Q: The target is a NUDIX hydrolase from the Terrabacteria group: MTTQYTYYESLPKKRMGAGCLFFNQRNELLLVKPTYKPVWEIPGGVVEQNESPKQCCQREVFEEIGLNREIGPLLVIDYNSQCETKTESLMFVFDGGTLSESEISAIQLQDDELSEFAFFGQDTLPEAMTKTLKARVLAAWHQQSKNQAIYLENQQKS

The starting design is a 74-residue minibinder: MDFENDTPYEFAVRMFLKLSRRFAALKASGKGGRYERLLKRLYPMFQELMKTGLSPEQKAKLQALMDHFKRLMQ

Modelled complex:
């Protein structure tokens, strides 16, 4: 490694996560349920080295629900402050668009990670969903109709 | 995905499942070194969690993952 490269490696870094919103033809949101946690989530994961947040979404969607789909525009970037148990992060939410009935029928869950999926209306999102994720998802859902991303800090407009 | 609000158990399981799959996919080509190192750093967390007040089901799950780790490292 060069001296310049070593300098860049030493600079402060933030964790990044990426997730994606998918809808059925009734405008209901796809949620997935982990096998090890009693909550509903959106598909997604941790952004890896040499991977963009959009590439992360595409990879995680394929791995988790078996869909090989081009990911649409950014809806939200959410900066999250550190707390006692975790470091600061940037969370990205992308628009996955509307799935056809054939695409929904083709969903194949990664069985060791996800136990089920379902679609929910905006006013009927499950209680078993963390407040942080629910707020981020609702903000992203609002932006989907506007074709415009929004920047948040701790789920609030900054 | 909502890994920001995981308990230590939930984090450990989530991360193991994702890292082990990536390592297995890259192992044969010799490109799995990063994932191997991350799995090795995660393993002590499993050992610490086994000493906590987890449910029998959670402990059985962790034990199965620890056994899987040993197979991956062979």
């Amino acid at each position: 490694m060069t001296t310049q490269y070593t300098y860049y490696e030493s600079l402060p870094k933030k964790r990044m996560g990426a997730g994606c919103l998918f809808f059925n033809q009734r405008n209901e949101l796809l949620l997935v349920k982990p096998t090890y946690k009693p909550v509903w989530e959106i598909p997604g994961g941790v952004v890896e080295q040499n991977e963009s947040p959009k590439q992360c979404c595409q990879r995680e969607v394929f791995e988790e629900i078996g869909l090989n789909r081009e990911i649409g525009p950014l809806l939200v970037i959410d900066y999250n402050s550190q707390c006692e148990t975790k470091t600061e992060s940037l969370m990205f939410v992308f628009d996955g668009g509307t799935l056809s009935e054939s695409e929904i029928s083709a969903i194949q869950l990664q069985d060791d990670e996800l136990s089920e999926f379902a679609f929910f209306g905006q006013d009927t999102l499950p209680e078993a969903m963390t407040k942080t994720l629910k707020a981020r998802v609702l903000a992203a859902w609002h932006q989907q109709s506007k074709n415009q991303a929004i920047y948040l800090e701790n789920q609030q407009k900054s | 995905m909502d890994f920001e609000n995981d308990t230590p158990y939930e984090f450990a399981v989530r991360m193991f499942l994702k890292l082990s799959r990536r390592f297995a996919a890259l192992k044969a080509s010799g490109k799995g070194g990063r994932y191997e190192r991350l799995l090795k750093r995660l393993y002590p967390m499993f050992q610490e969690l086994m000493k906590t007040g987890l449910s029998p089901e959670q402990k059985a799950k962790l034990q199965a993952l620890m056994d899987h780790f040993k197979r991956l490292m062979q």

Where do they meet?

A: The binder's N-terminal loop lies against target strand residues including Ala18, Gly44 and Met91. Its first helix covers target Tyr36 and points basic side chains at target Glu60, Glu63, Glu64 and Glu113. Nothing here is measured; all structures and effects on binding are predictions. Each step mutates the template, the best binder so far.

Q: Briefly, what do E10R, L17R and K18R do to binding?

A: They greatly impair predicted binding, and no reliable pose emerges. In the template's first helix, Glu10 pairs with target Lys37, Leu17 touches target Tyr36, and Lys18 bridges to target glutamates. Charge reversal or crowding could be responsible.

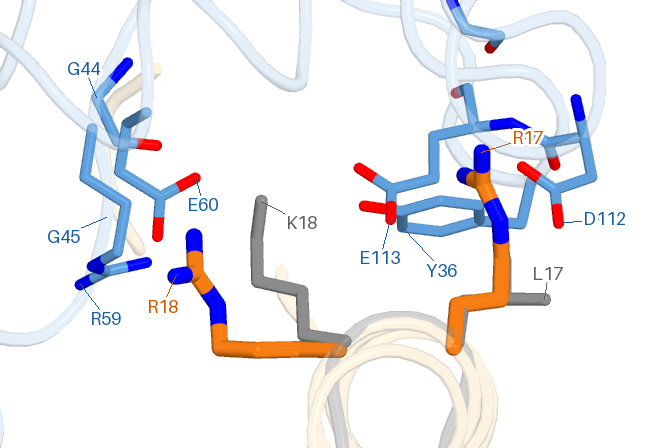
K18R and L17R are overlaid on the earlier pose near target Tyr36, Glu60 and Glu113, with old side chains gray, new ones orange and target residues blue. Here and below, any dashes link polar atoms that lie close in one sampled model; the discussion ignores those that don't recur across predictions.

Q: Does binding rise after F3E, L17A and R22E?

A: No, it is predicted to fall steeply, leaving the placement uncertain. The binder gives up side chains that cover target Val46 and Tyr36, and an acid at 22 probably repels target Glu48 and Glu63, the arginine's partners.

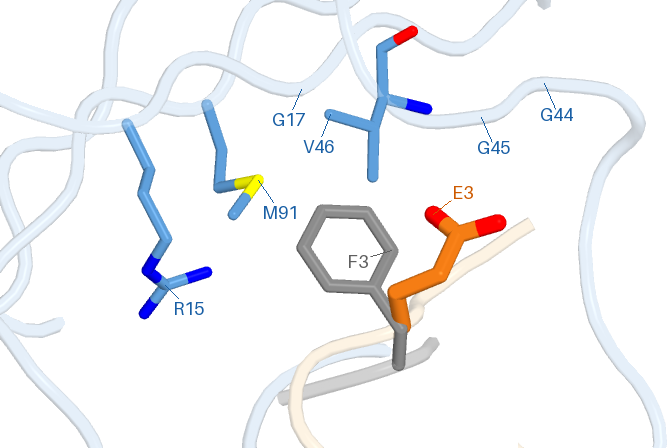
F3E is shown with target Gly45, Val46 and Met91.

Q: Is binding preserved with Y9H, V13I and R22M?

A: No, predicted binding is much reduced, with no dependable pose. Binder Tyr9 only grazes target Tyr36, while Val13 rests against it. Losing the salt bridges of binder Arg22 is a plausible cause, though not isolated.

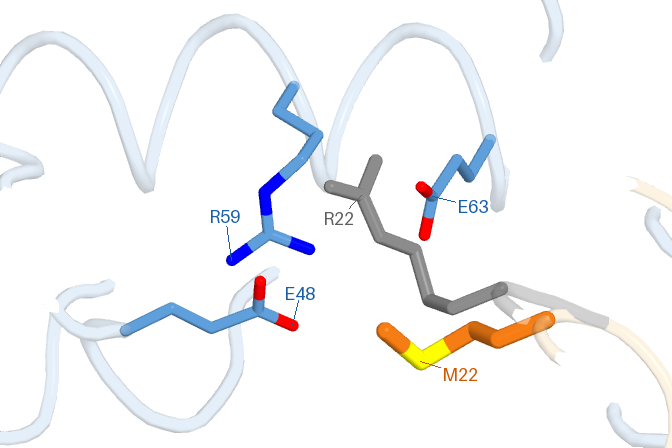
R22M is shown with target Glu48, Arg59 and Glu63.

Q: What about F3V, E4D and R34Q?

A: They improve predicted binding and become the template. In the binder's loop, Val3 keeps target Gly45 and Val46 and adds Met91. The shorter Asp4 trades a salt bridge with target Arg136 for one with Arg15, and hydrogen-bonds to target Ser89. In the second helix, Gln34 lets go of target Gln49. A better loop fit may outweigh that loss.

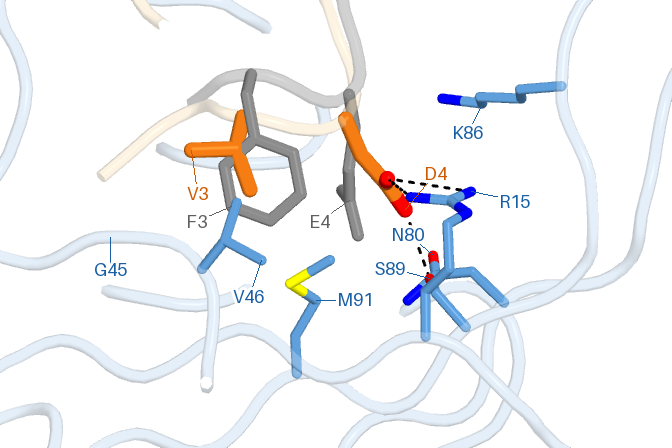
E4D and F3V are shown with target Arg15, Ser89 and Met91.

Q: Does binding rise after D2Y, V3Y and E10Y?

A: No, it falls sharply in the prediction. The tyrosines find plenty to touch, including target Ala18, Arg15 and Tyr36 respectively. However, binder Asp2's bonds to target Lys37 and Thr130 vanish, suggesting that extra packing cannot replace them.

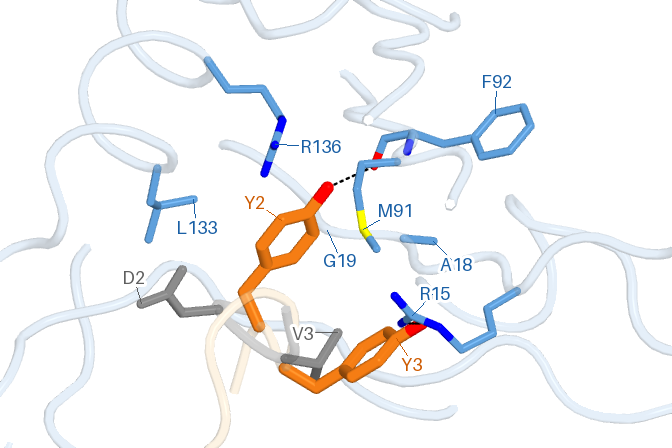
D2Y and V3Y are shown with target Arg15, Ala18 and Met91.

Q: Is binding preserved with D2H, V3I and D4E?

A: No, it is expected to be far weaker. Binder Ile3 keeps valine's contacts, but His2 leaves target Lys37 and Thr130 for Tyr36 and Glu64, and Glu4 exchanges target Arg15 and Ser89 for Arg136. These polar rearrangements seem the likelier cost.

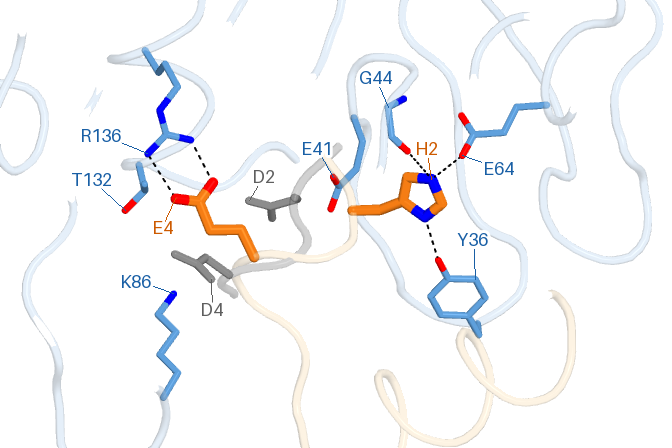
D2H and D4E are shown with target Tyr36, Glu64 and Arg136.

Q: How do R14S, K18M and R22M affect binding?

A: They severely impair predicted binding, and the pose is unresolved. These first-helix positions normally form salt bridges with target acids, including Glu41, Glu60 and Glu63, which neutral side chains cannot do.

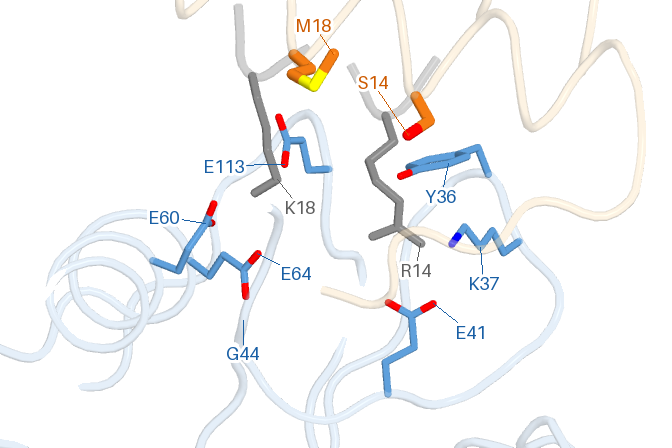
K18M and R14S are shown with target Glu41, Glu60 and Glu64.

Q: Does binding rise after M1H, D2W and D6W?

A: No, computed binding drops a long way. Binder Met1 nestles against target Ala18 and Gly19, whereas histidine moves toward target Glu64. The tryptophans remove the loop's salt bridges to target Lys37, probably loosening its hold.

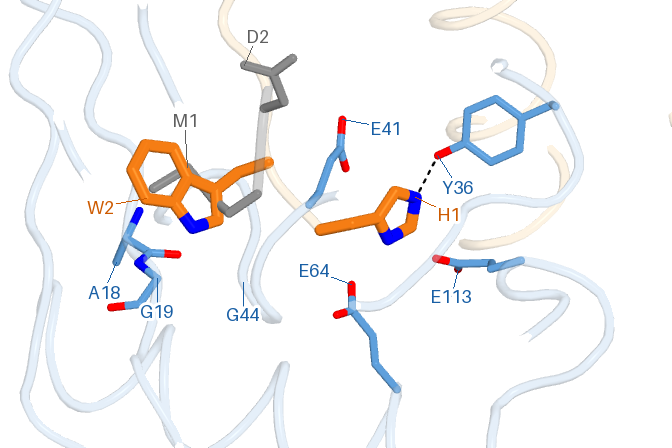
M1H and D2W are shown with target Ala18, Gly19 and Glu64.

Q: Does binding survive D2A, V3L and R21M?

A: It is predicted to be greatly reduced. Binder Ala2 cannot make aspartate's side-chain bonds, Leu3 loses target Met91, and Met21 forfeits the helix's salt bridges from that position to target Asp112 and Glu113. Each may contribute.

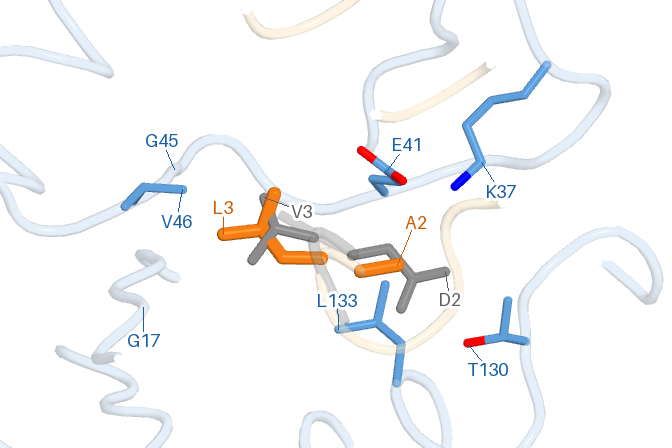
D2A and V3L are shown with target Lys37, Val46 and Thr130.

Q: What do D4K, R21K and R22E do?

A: They badly impair modelled binding, with no trustworthy pose. Position 21 stays positive, but the reversals plausibly set binder Lys4 against target Arg15, and binder Glu22 against the target's acidic patch.

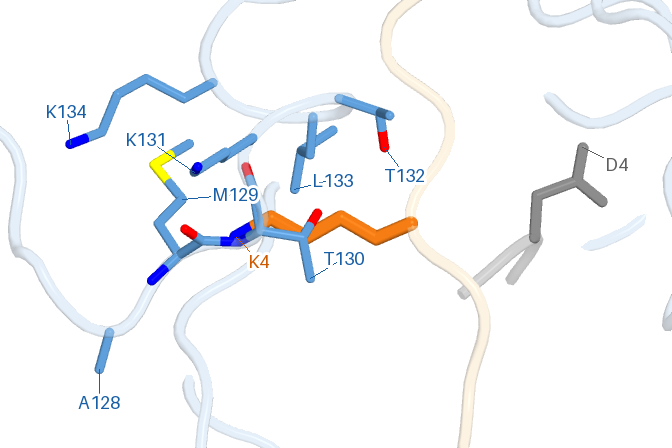
D4K is overlaid on the earlier pose, with target Thr130, Lys131 and Thr132.

Q: Does binding rise after M1F, P8D and M15E?

A: No, it is predicted to fall. Binder Phe1 still lies against the strands but lacks methionine's backbone hydrogen bonds to target Glu41 and Ile42, and binder Asp2 loses target Lys37. Helix positions 8 and 15 make no lasting contact before or after, though they could act indirectly.

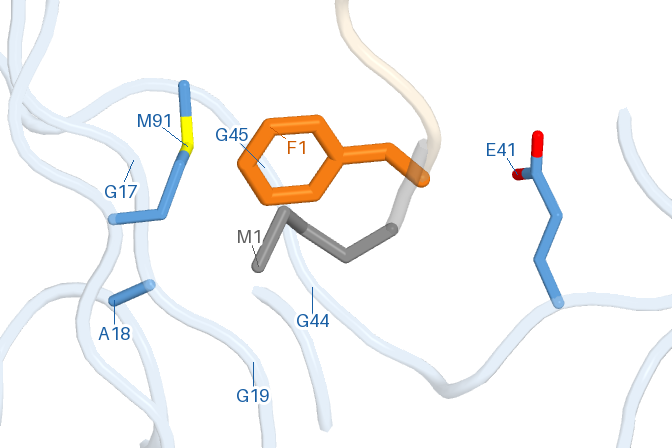
M1F is shown with target Ala18, Glu41 and Met91.

Q: Is binding preserved with V3F, T7L and H68E?

A: Preserved and improved, by prediction, so this becomes the template. Binder Phe3 keeps valine's contacts and adds target Gly17; a flat ring may suit the backbone that glycines leave exposed. Position 7 in the loop and 68 in the third helix have no stable target contact either way, and binder Asn5 loses its hydrogen bonds, so the source of the gain is uncertain.

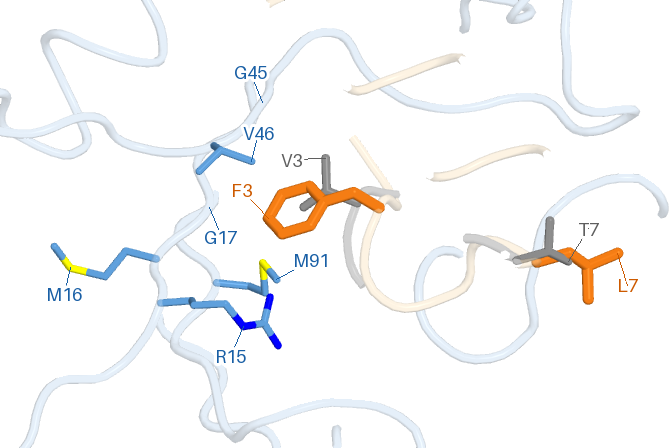
V3F and T7L are shown with target Gly17, Val46 and Met91.

Q: And the effect of M1F, N5D and P44A?

A: Essentially none is predicted, so the template stays. Binder Phe1 packs more widely but loses the backbone bond to target Ile42. Asp5, replacing a loosely engaged asparagine, bonds to target Lys86 and Thr130, while second-helix position 44 stays off the interface. Gains and losses may cancel.

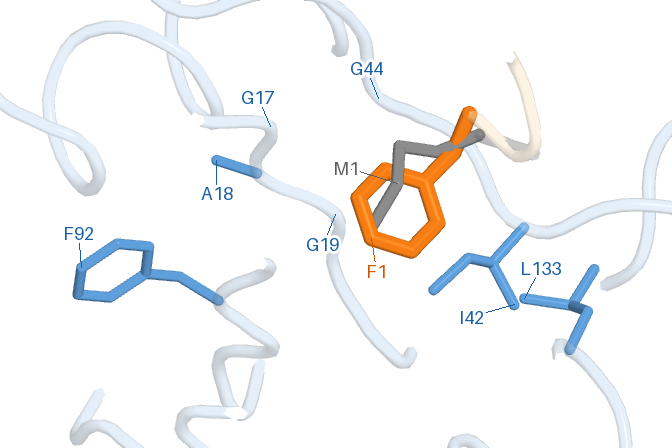
M1F is shown with target Ala18, Ile42 and Leu133.

Q: Does binding rise after N5E, L19Y and P56D?

A: Yes, predicted binding rises, and all three enter the template. Binder Glu5 forms a salt bridge with target Lys86, which asparagine only brushes. On the first helix, Tyr19 hydrogen-bonds to target Glu48 where leucine has no steady partner, although binder Tyr35 loses its own bond there. Third-helix position 56 remains uninvolved. Either new polar contact could help.

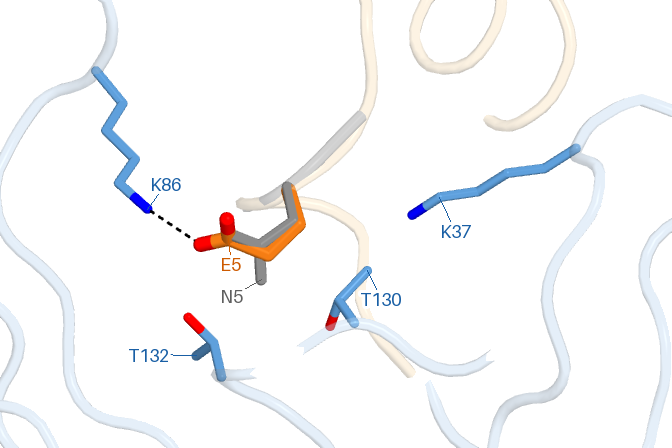
N5E is shown with target Lys86, Thr130 and Thr132.

Q: Is binding preserved with D2F, E10D and R22A?

A: No, predicted binding is far lower, with no convincing placement. Position 10 stays acidic, so the likelier costs are the salt bridges from binder Asp2 to target Lys37 and from binder Arg22 to the target's glutamates.

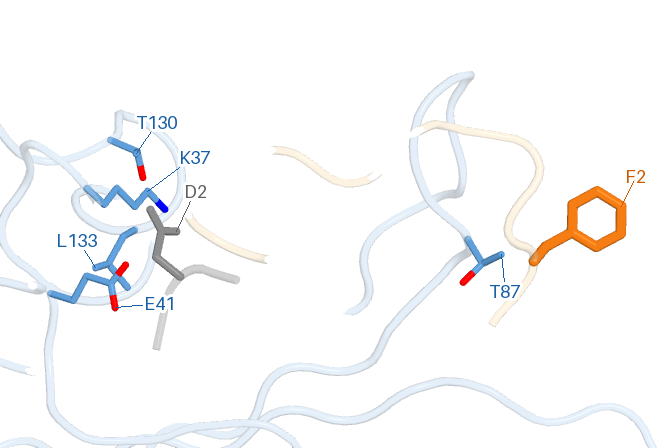
D2F is overlaid on the earlier pose near target Lys37, Glu41 and Thr130.

Q: What do E10Q, V13I and Y19F do to binding?

A: They impair it in the prediction. Binder Gln10 and Ile13 keep their predecessors' packing around target Tyr36, but Phe19 loses target Glu48, and binder Met15 slips off target Val46. This points to the missing hydroxyl without isolating it.

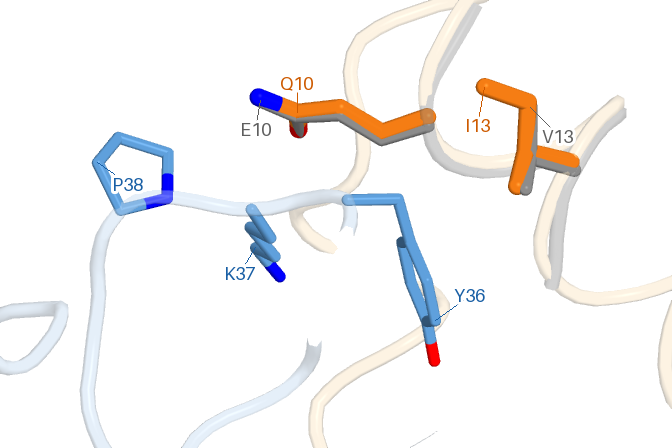
E10Q and V13I are shown with target Tyr36, Lys37 and Pro38.

Q: Which design is best overall?

A: The template from step 14: MDFDEDLPYEFAVRMFLKYSRRFAALKASGKGGQYERLLKRLYPMFQELMKTGLSDEQKAKLQALMDEFKRLMQ

It carries E4D, N5E, T7L, L19Y, R34Q, P56D and H68E, with Phe3 restored, and is predicted to bind far better than the start, with a confidently modelled interface.

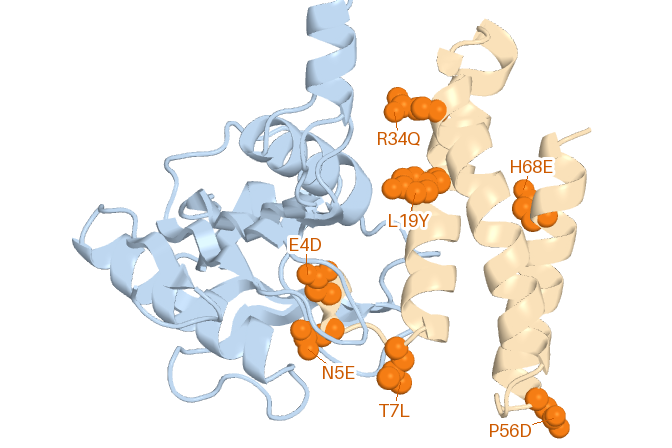
The final complex shows the target in pale blue and the binder in pale orange, with side chains that differ from the start as orange spheres.

Q: What does this target want from a binder?

A: Mutations come in groups here, so individual roles are inferred. The predictions favor a loop that combines hydrophobic packing with well-placed acids. Binder Met1 and Phe3 cover the glycine-rich strands, with valine also workable at 3. Binder Asp2 and Asp6 pair with target Lys37, Asp4 with target Arg15, and Glu5 with target Lys86.

Along the first helix, they favor nonpolar Val13 and Leu17 against target Tyr36, a hydrogen-bonding Tyr19 beside target Glu48, and positive Arg14, Lys18, Arg21 and Arg22 facing the target's acids.

They disfavor neutralizing or reversing these charges: every variant replacing binder Asp2 or Arg22 is predicted to bind far worse, even when a large aromatic at position 2 adds packing.